# Designing a minibinder for a sigma-70 factor

The target is DNA-directed RNA polymerase sigma-70 factor, or possibly one domain of it.

Target sequence: MEIEKNTLSLQLKRAKEGNQSAYRFLLDAHWNLVYRFQLKRVRNPIDAEDITIETFAKAFDRINTYDEAFTFSTWLIAISKNIQIDKTRKKNASVYTNTATDSDEQLKNIADASPTPEDILITEQNLAQLLRYIKMLNPMYQEVIQLRYFQEMSYDEIAISTKETLNNVKVRLLRAKKLLAEIITQK

Starting binder: MPSPPSSPEDREELRRLLPRLGRAIPRIVKIAKKSGSPNAKEIAEAPIEFLFERADRFIERIRRRR

Modelled complex:
């Protein structure tokens, strides 16, 4: 679907003013463009998704430097390339600091998609931190987060389990997500 | 009681939802903490909320597909 130039210009102005709805509009409107570009480069959906979300966080941080001589799409792609290159450099630097093995073993380790022991430990630490944030929520919000994301229940299944209406479940989950984001960002 | 996902690929994607959130959130927070913008909080909150909304859409798609 094509975005009118007036609509994009308005949302860019509002984003420069820190408007969260404008950030969400720009994310929704350009996500697929950046994701598809990065997916072709890294050929890993998880890595492409990570690069894409970081692209938008960086773009919003730097939105006042956006030069309208370039399209916003072109600017986002440039930011995404820099993020991808930086992630590649960090991965290569880690490999070099561990180079006591022969070149065949290094190549197999680099080409292997399986997680390393360090990758498993980092993932466990990051999940533990997310759990600590969740525990800072009021128990009623912790409950709906657990049912939704840990037990992977649909809205209907949550409503049955908690004996609430479907609408109340949606409202409670929306509030829980908003409060969790506020806790994570340390307002 | 939750319905099982329809395929092995869907089950694997569901298992990865929380680890992916845990992986992405610290990176977003790091960008916001290094920001000199008065809007640093909003810069982080929008992507974090967006990630949870994507997870919600995925769970609904998988759990309601029959």

All structures here are models, and every verdict on binding is a prediction drawn from them, not a measurement.

1. The binder's M1, in a loop, grazes target E157, and its A24, in helix 1, grazes target I53. Would M1N + A24Y likely compromise the binder's hold? Result: Yes, the predicted hold is far weaker, and the starting design remains the incumbent. The candidate cannot be placed reliably on the target. Tyrosine may be too bulky for alanine's spot, though either mutation could be responsible.

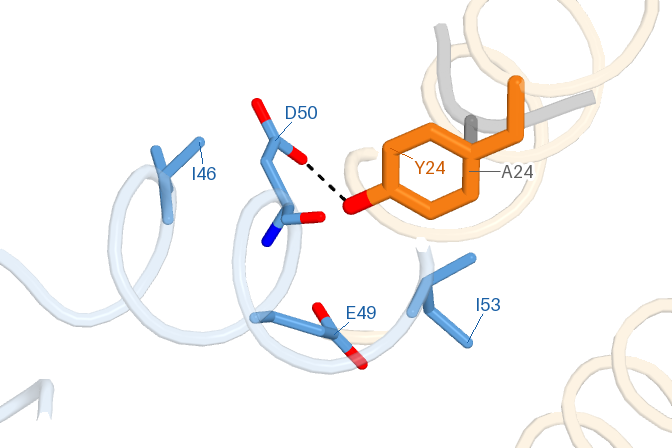
A24Y near target I46, E49, D50 and I53, with the old side chain gray, the new one orange and target residues blue. Each close-up shows one of several predicted models, with close polar atoms joined by dashes; only those that persist from model to model count as bonds in the text.

2. Binder R23 in helix 1 forms salt bridges with target D47 and D50, while I43 in helix 2 rests against target Y23, F60 and D61. Does R23E + I43V bind more tightly than the incumbent? Result: No, it is predicted to bind far less tightly. No dependable pose emerges. Glutamate would plausibly be repelled by the two aspartates, and valine offers less surface for packing.

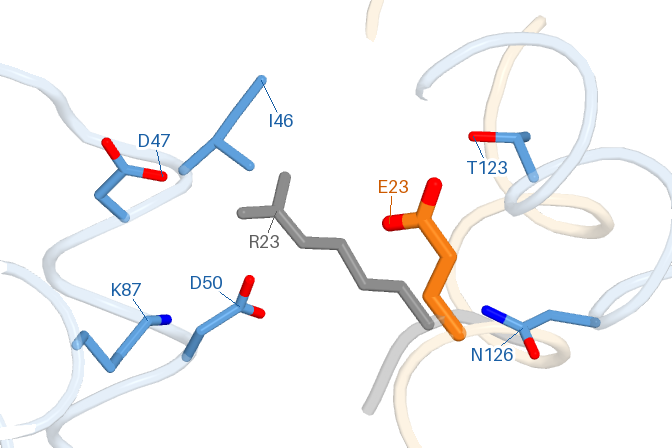
R23E overlaid on the earlier pose, near target I46, D47 and D50.

3. In helix 2, binder R54 lies against target W31 and pairs with target E49. Binder R63 makes a salt bridge and a backbone hydrogen bond with target E152. Should we expect R54A + R63Y to boost binding? Result: No, expect a decline. The pose becomes uncertain, perhaps because both salt bridges are forfeited and alanine cannot cover the tryptophan.

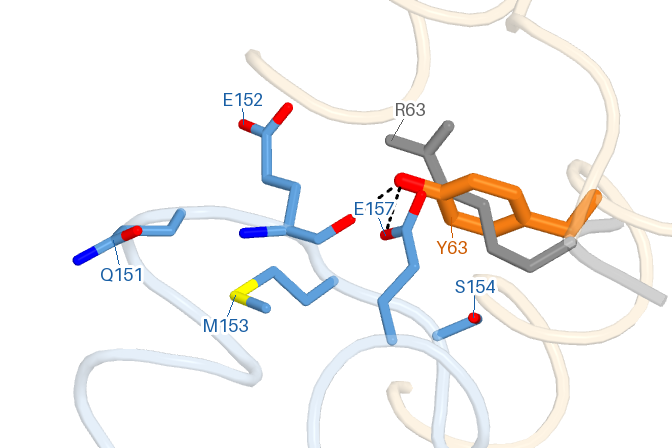
R63Y beside target E152, M153 and S154.

4. Binder E42 touches target Y23, and binder D56, further along helix 2, forms salt bridges with target R148 and K177. Would E42A + D56Q likely weaken the hold? Result: Yes, probably severely. The model finds no convincing placement. Neutral glutamine cannot balance two positive neighbours as aspartate does, a plausible cause, although E42A may contribute.

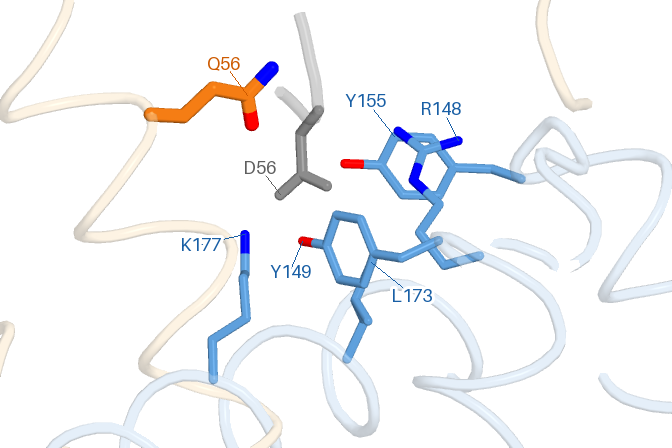
D56Q overlaid on the earlier pose, near target R148, Y155 and K177.

5. In helix 2, binder F50 contacts target R24, L27 and W31, and binder F52 contacts target Y149, K177 and L180. Does F50H + F52L bind more tightly than the incumbent? Result: Yes, far more tightly in the prediction, and it becomes the incumbent. H50 stays against L27 and W31 and adds a hydrogen bond to target D28. L52 keeps K177 and L180 and gains a backbone hydrogen bond to Y149. A polar ring seems to suit the edge of a hydrophobic patch, and leucine may let the helix settle better, but their shares cannot be separated.

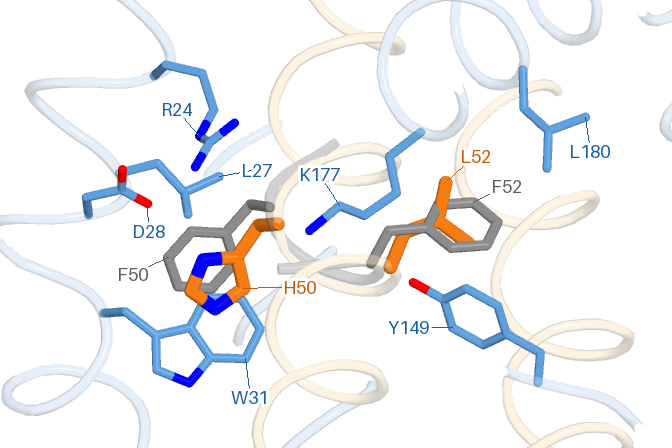
F50H and F52L among target L27, D28, W31, Y149, K177 and L180.

6. In helix 1, binder L14 meets target E152, and P19 brushes target T123 and L127. Binder E53 in helix 2 only skims target R24, Y149 and K177. Should we expect L14Y + P19S + E53Y to boost binding? Result: No, expect a steep decline. The docking is unreliable, so contacts cannot identify a cause. Two large rings may crowd the interface, and losing proline could reshape helix 1.

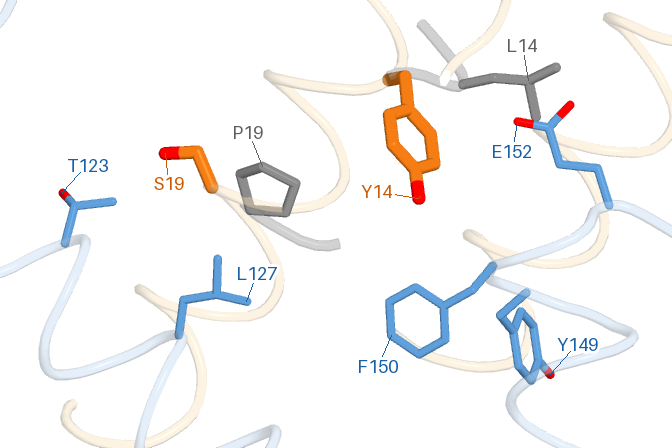
L14Y and P19S near target T123, L127, F150 and E152.

7. Binder L21 in helix 1 lightly touches target L130 and Y149, while binder E42 lies against target Q20 and Y23. Would L21Q + E42L likely compromise the hold? Result: Yes, a large loss is predicted. No trustworthy pose remains. Glutamine may be poorly suited to leucine's hydrophobic surroundings, though its effect is not isolated.

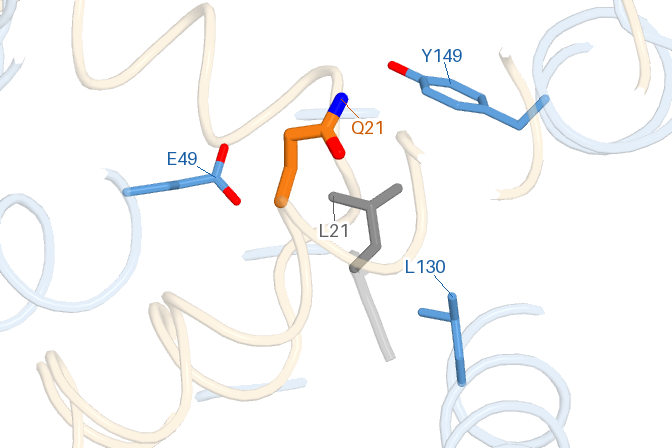
L21Q overlaid on the earlier pose, near target E49, L130 and Y149.

8. Binder I31 in helix 1 leans on target E54, and binder E53 makes only glancing contact with target R24, Y149 and K177. Does I31L + E53D bind more tightly than the incumbent? Result: Yes, tighter binding is predicted, and both mutations are carried forward. L31 retains its contact, while D53 forms salt bridges with both R24 and K177. The shorter acid apparently positions its charge better between them, though I31L may also help.

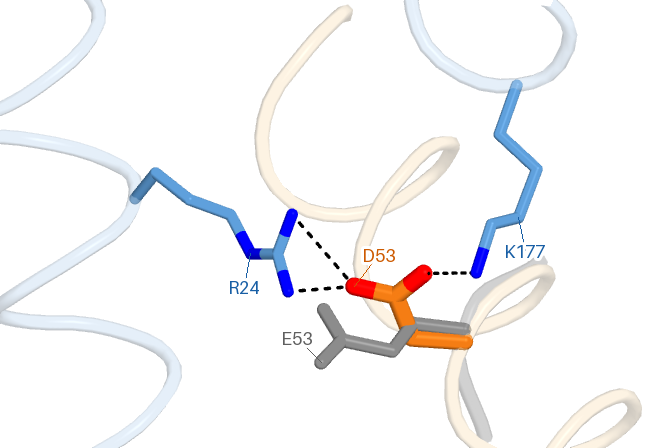
E53D with target R24 and K177.

9. Binder S3, in the opening loop, has no lasting target contact, and binder A24 sits just within reach of target E49 and I53. Should we expect S3A + A24E to boost binding? Result: No, expect a sharp decline. A3 still makes no stable contact, but E24 brings a negative charge close to target E49, and binder R23 loses its salt bridge to target D50. Repulsion or crowding could explain this, and crowding would also fit A24Y.

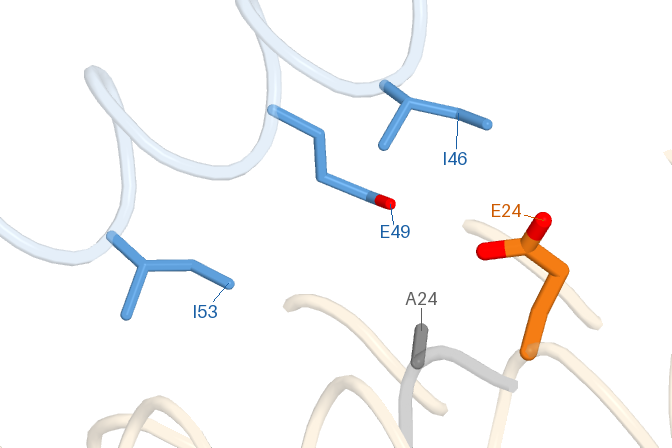
A24E near target I46, E49 and I53.

10. Binder A44 in helix 2 grazes target T185. Binder D56 pairs with target R148 and K177 and hydrogen-bonds to target Y155. Would A44D + D56N likely loosen the hold? Result: Yes, the modelled hold is much weaker. The binder's position is unresolved. Asparagine keeps aspartate's size but lacks its charge, so this and D56Q suggest that the charge matters, although each came with a second mutation.

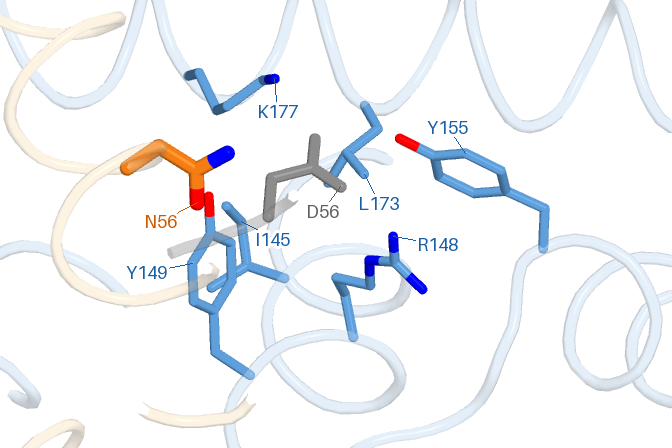
D56N overlaid on the earlier pose, near target R148, Y155 and K177.

11. Binder H50 contacts target L27 and W31 and hydrogen-bonds to target D28. Binder I59 in helix 2 nestles against target R148, Y149 and E152. Does H50L + I59L bind more tightly than the incumbent? Result: No, far less tightly by prediction. L59 keeps the same partners, whereas L50 loses D28, and binder E49 loses contact with target R24 and K178. Phenylalanine also lacked the D28 bond, which supports a role for histidine's polarity without clearing I59L.

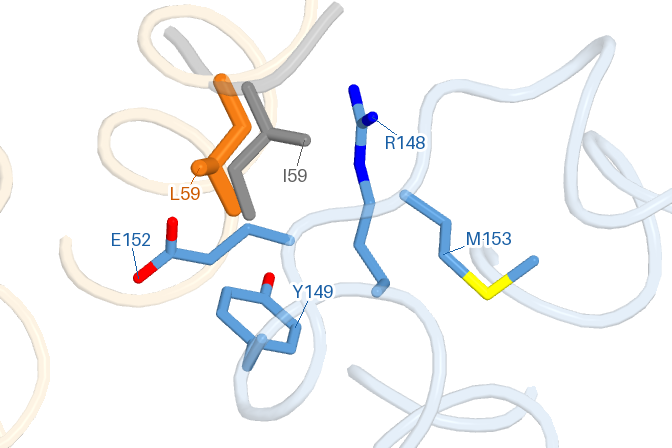
I59L against target R148, Y149 and E152.

12. Binder A24 has slight contact with target E49 and I53. Binder L52 fits against target Y149, K177 and L180, with a backbone hydrogen bond to Y149. Should we expect A24V + L52V to boost binding? Result: No, expect a major decline. No clear binding arrangement emerges. Valine could be too large at 24 or too short at 52, and it favors helices less than either residue it replaces.

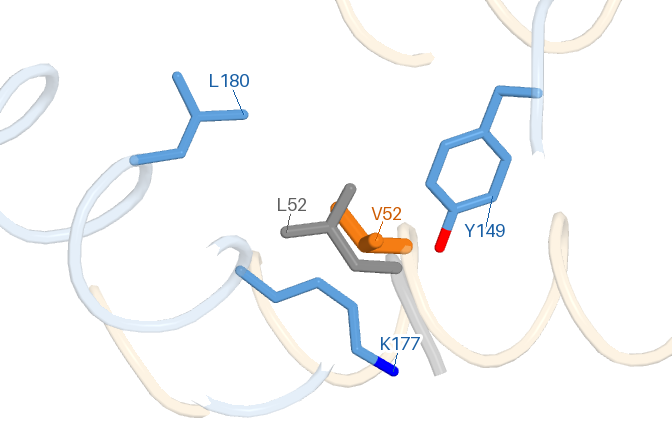
L52V near target Y149, K177 and L180.

13. In helix 2, binder K41 skims target E182, T185 and Q186, and P47 touches target L27. Binder R63 contacts target S154 and hydrogen-bonds to the backbone of target E152. Would K41R + P47L + R63H likely compromise the hold? Result: Unlikely; the hold probably tightens, and this candidate is the new incumbent. R41 settles against T185, L47 reaches target A57 as well as L27, and H63 hydrogen-bonds to the backbones of both E152 and S154. Fuller packing, a helix relieved of proline and histidine's fit to the target loop are all plausible contributors.

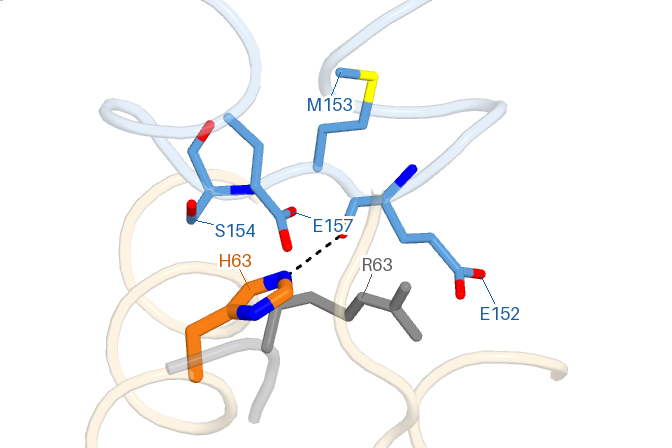
R63H beside target E152, M153 and S154.

14. Binder S3 has no persistent partner, and binder E42 rests on target Y23. Does S3F + E42T bind more tightly than the incumbent? Result: No, it is predicted to bind about as tightly, so the incumbent stays. F3 merely brushes target E157, and T42 touches target Q20 and Y23. Position 42 apparently does not require a charge.

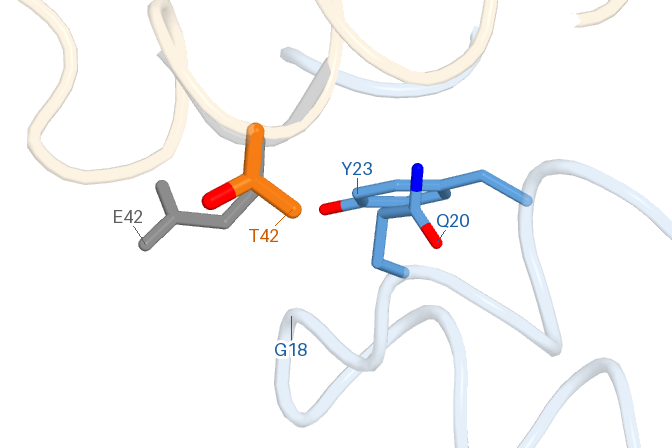
E42T near target G18, Q20 and Y23.

15. Binder S3 makes no regular contact, and P26 in helix 1 grazes target N126. Binder E45 in helix 2 hydrogen-bonds to target T185 but lies near the like charge of target E182. Should we expect S3F + P26Q + E45T to boost binding? Result: No, expect little change, and the candidate is not kept. F3 finds no stable partner, Q26 meets target N126 and Q129, and T45 keeps the hydrogen bond without the repulsion. Binder S35 loses its hydrogen bond to target D61, so gains and losses may cancel.

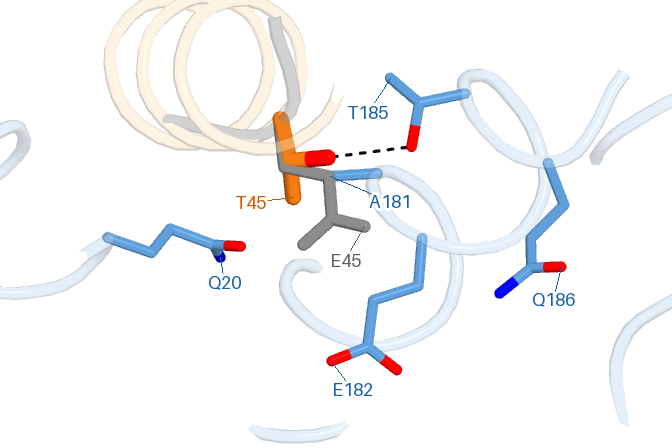
E45T among target Q20, A181, E182 and T185.

16. Binder R23 touches target I46 and pairs with target D50, while N39, in the loop between helices, touches target G18. Binder L52 sits against target Y149, K177 and L180. Would R23K + N39Q + L52I likely weaken the hold? Result: Yes, a weaker hold is likely. Q39 and I52 keep their partners, but K23 loses the salt bridge, and binder E45 loses its hydrogen bond to target T185. Arginine's reach may matter at 23 as well as its charge. Isoleucine, branched near the backbone like valine, may also fit less well at 52.

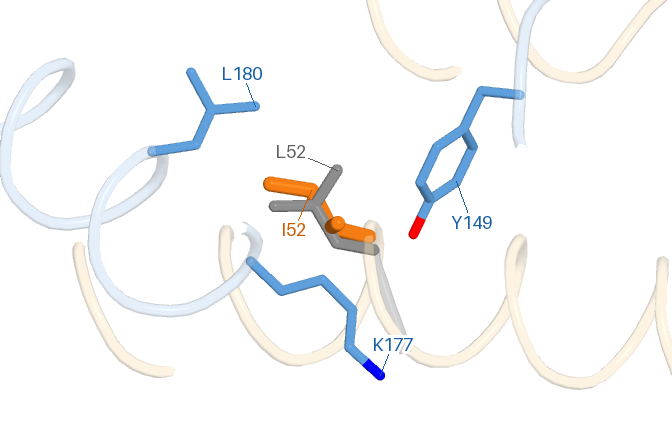
I52 replacing L52 against target Y149, K177 and L180.

17. In helix 1, binder P26 lightly touches target N126, and K33 has no lasting target contact. Does P26Q + K33D bind more tightly than the incumbent? Result: No, predicted binding is about equal, and the incumbent stands. Q26 lies more fully against N126, and D33 forms a salt bridge with target K187. The S35 hydrogen bond to target D61 again disappears, possibly offsetting the additions.

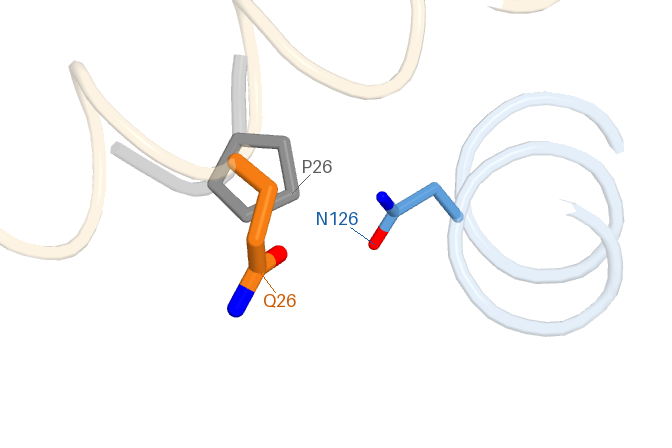
P26Q beside target N126.

18. Binder L18 in helix 1 contacts target Y149 and F150. Binder E45 hydrogen-bonds to target T185, close to acidic target E182. Should we expect L18V + E45L to boost binding? Result: No, expect essentially no change, and neither mutation is retained. V18 keeps both aromatic partners. L45 touches target Q20, A181 and E182, shedding both the repulsion and the hydrogen bond, which may be an even trade.

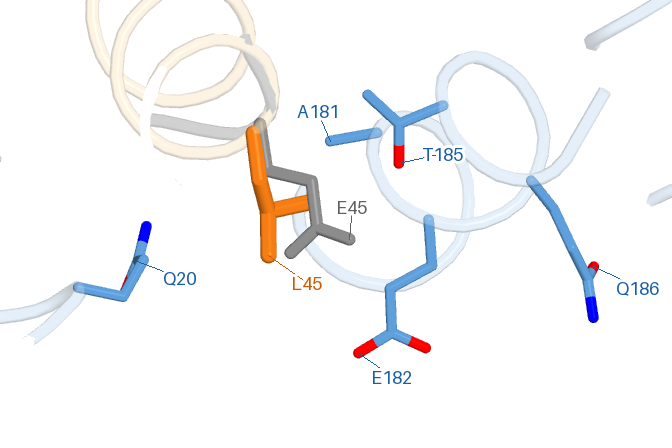
E45L among target Q20, A181, E182 and T185.

The best design overall is candidate 13, which carries I31L + K41R + P47L + F50H + F52L + E53D + R63H and is predicted to bind far better than the start.

Final binder: MPSPPSSPEDREELRRLLPRLGRAIPRIVKLAKKSGSPNAREIAEALIEHLLDRADRFIERIHRRR

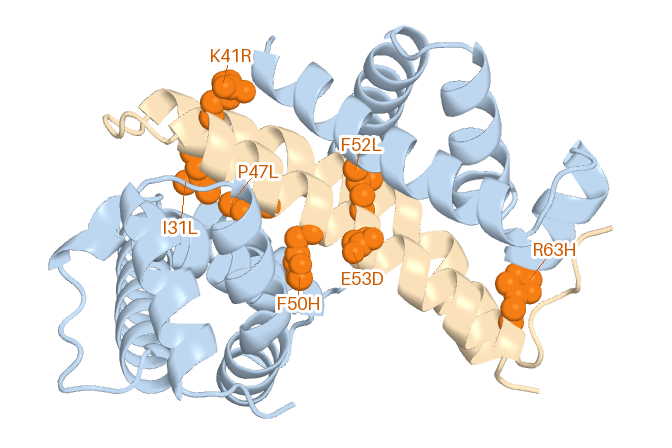
The whole final complex, with the target pale blue, the binder pale orange and side chains that differ from the start as orange spheres.

What does this target want from a binder? Every candidate combines mutations, so preferences at single positions are inferences. The predictions favor an interface carried mainly by helix 2, with leucine at 47 against target L27 and A57, and at 52 against target Y149, K177 and L180. They favor histidine at 50, covering target W31 while bonding to target D28, and at 63, bonding to the backbone of target E152 and S154.

The models also favor matched charges: aspartate at 53 for target R24 and K177, aspartate at 56 for target R148 and K177, and arginine at 23 for target D50. Arginine at 54 over target W31, leucine at 21 beside target Y149 and a small alanine at 24 seem worth keeping.

The predictions argue against enlarging or acidifying binder position 24, neutralizing 56, replacing R23, making 50 purely hydrophobic, or putting valine or isoleucine at 52. Binder positions 3, 18, 26, 33, 42 and 45 accept some substitutions with little predicted effect, even when new contacts form.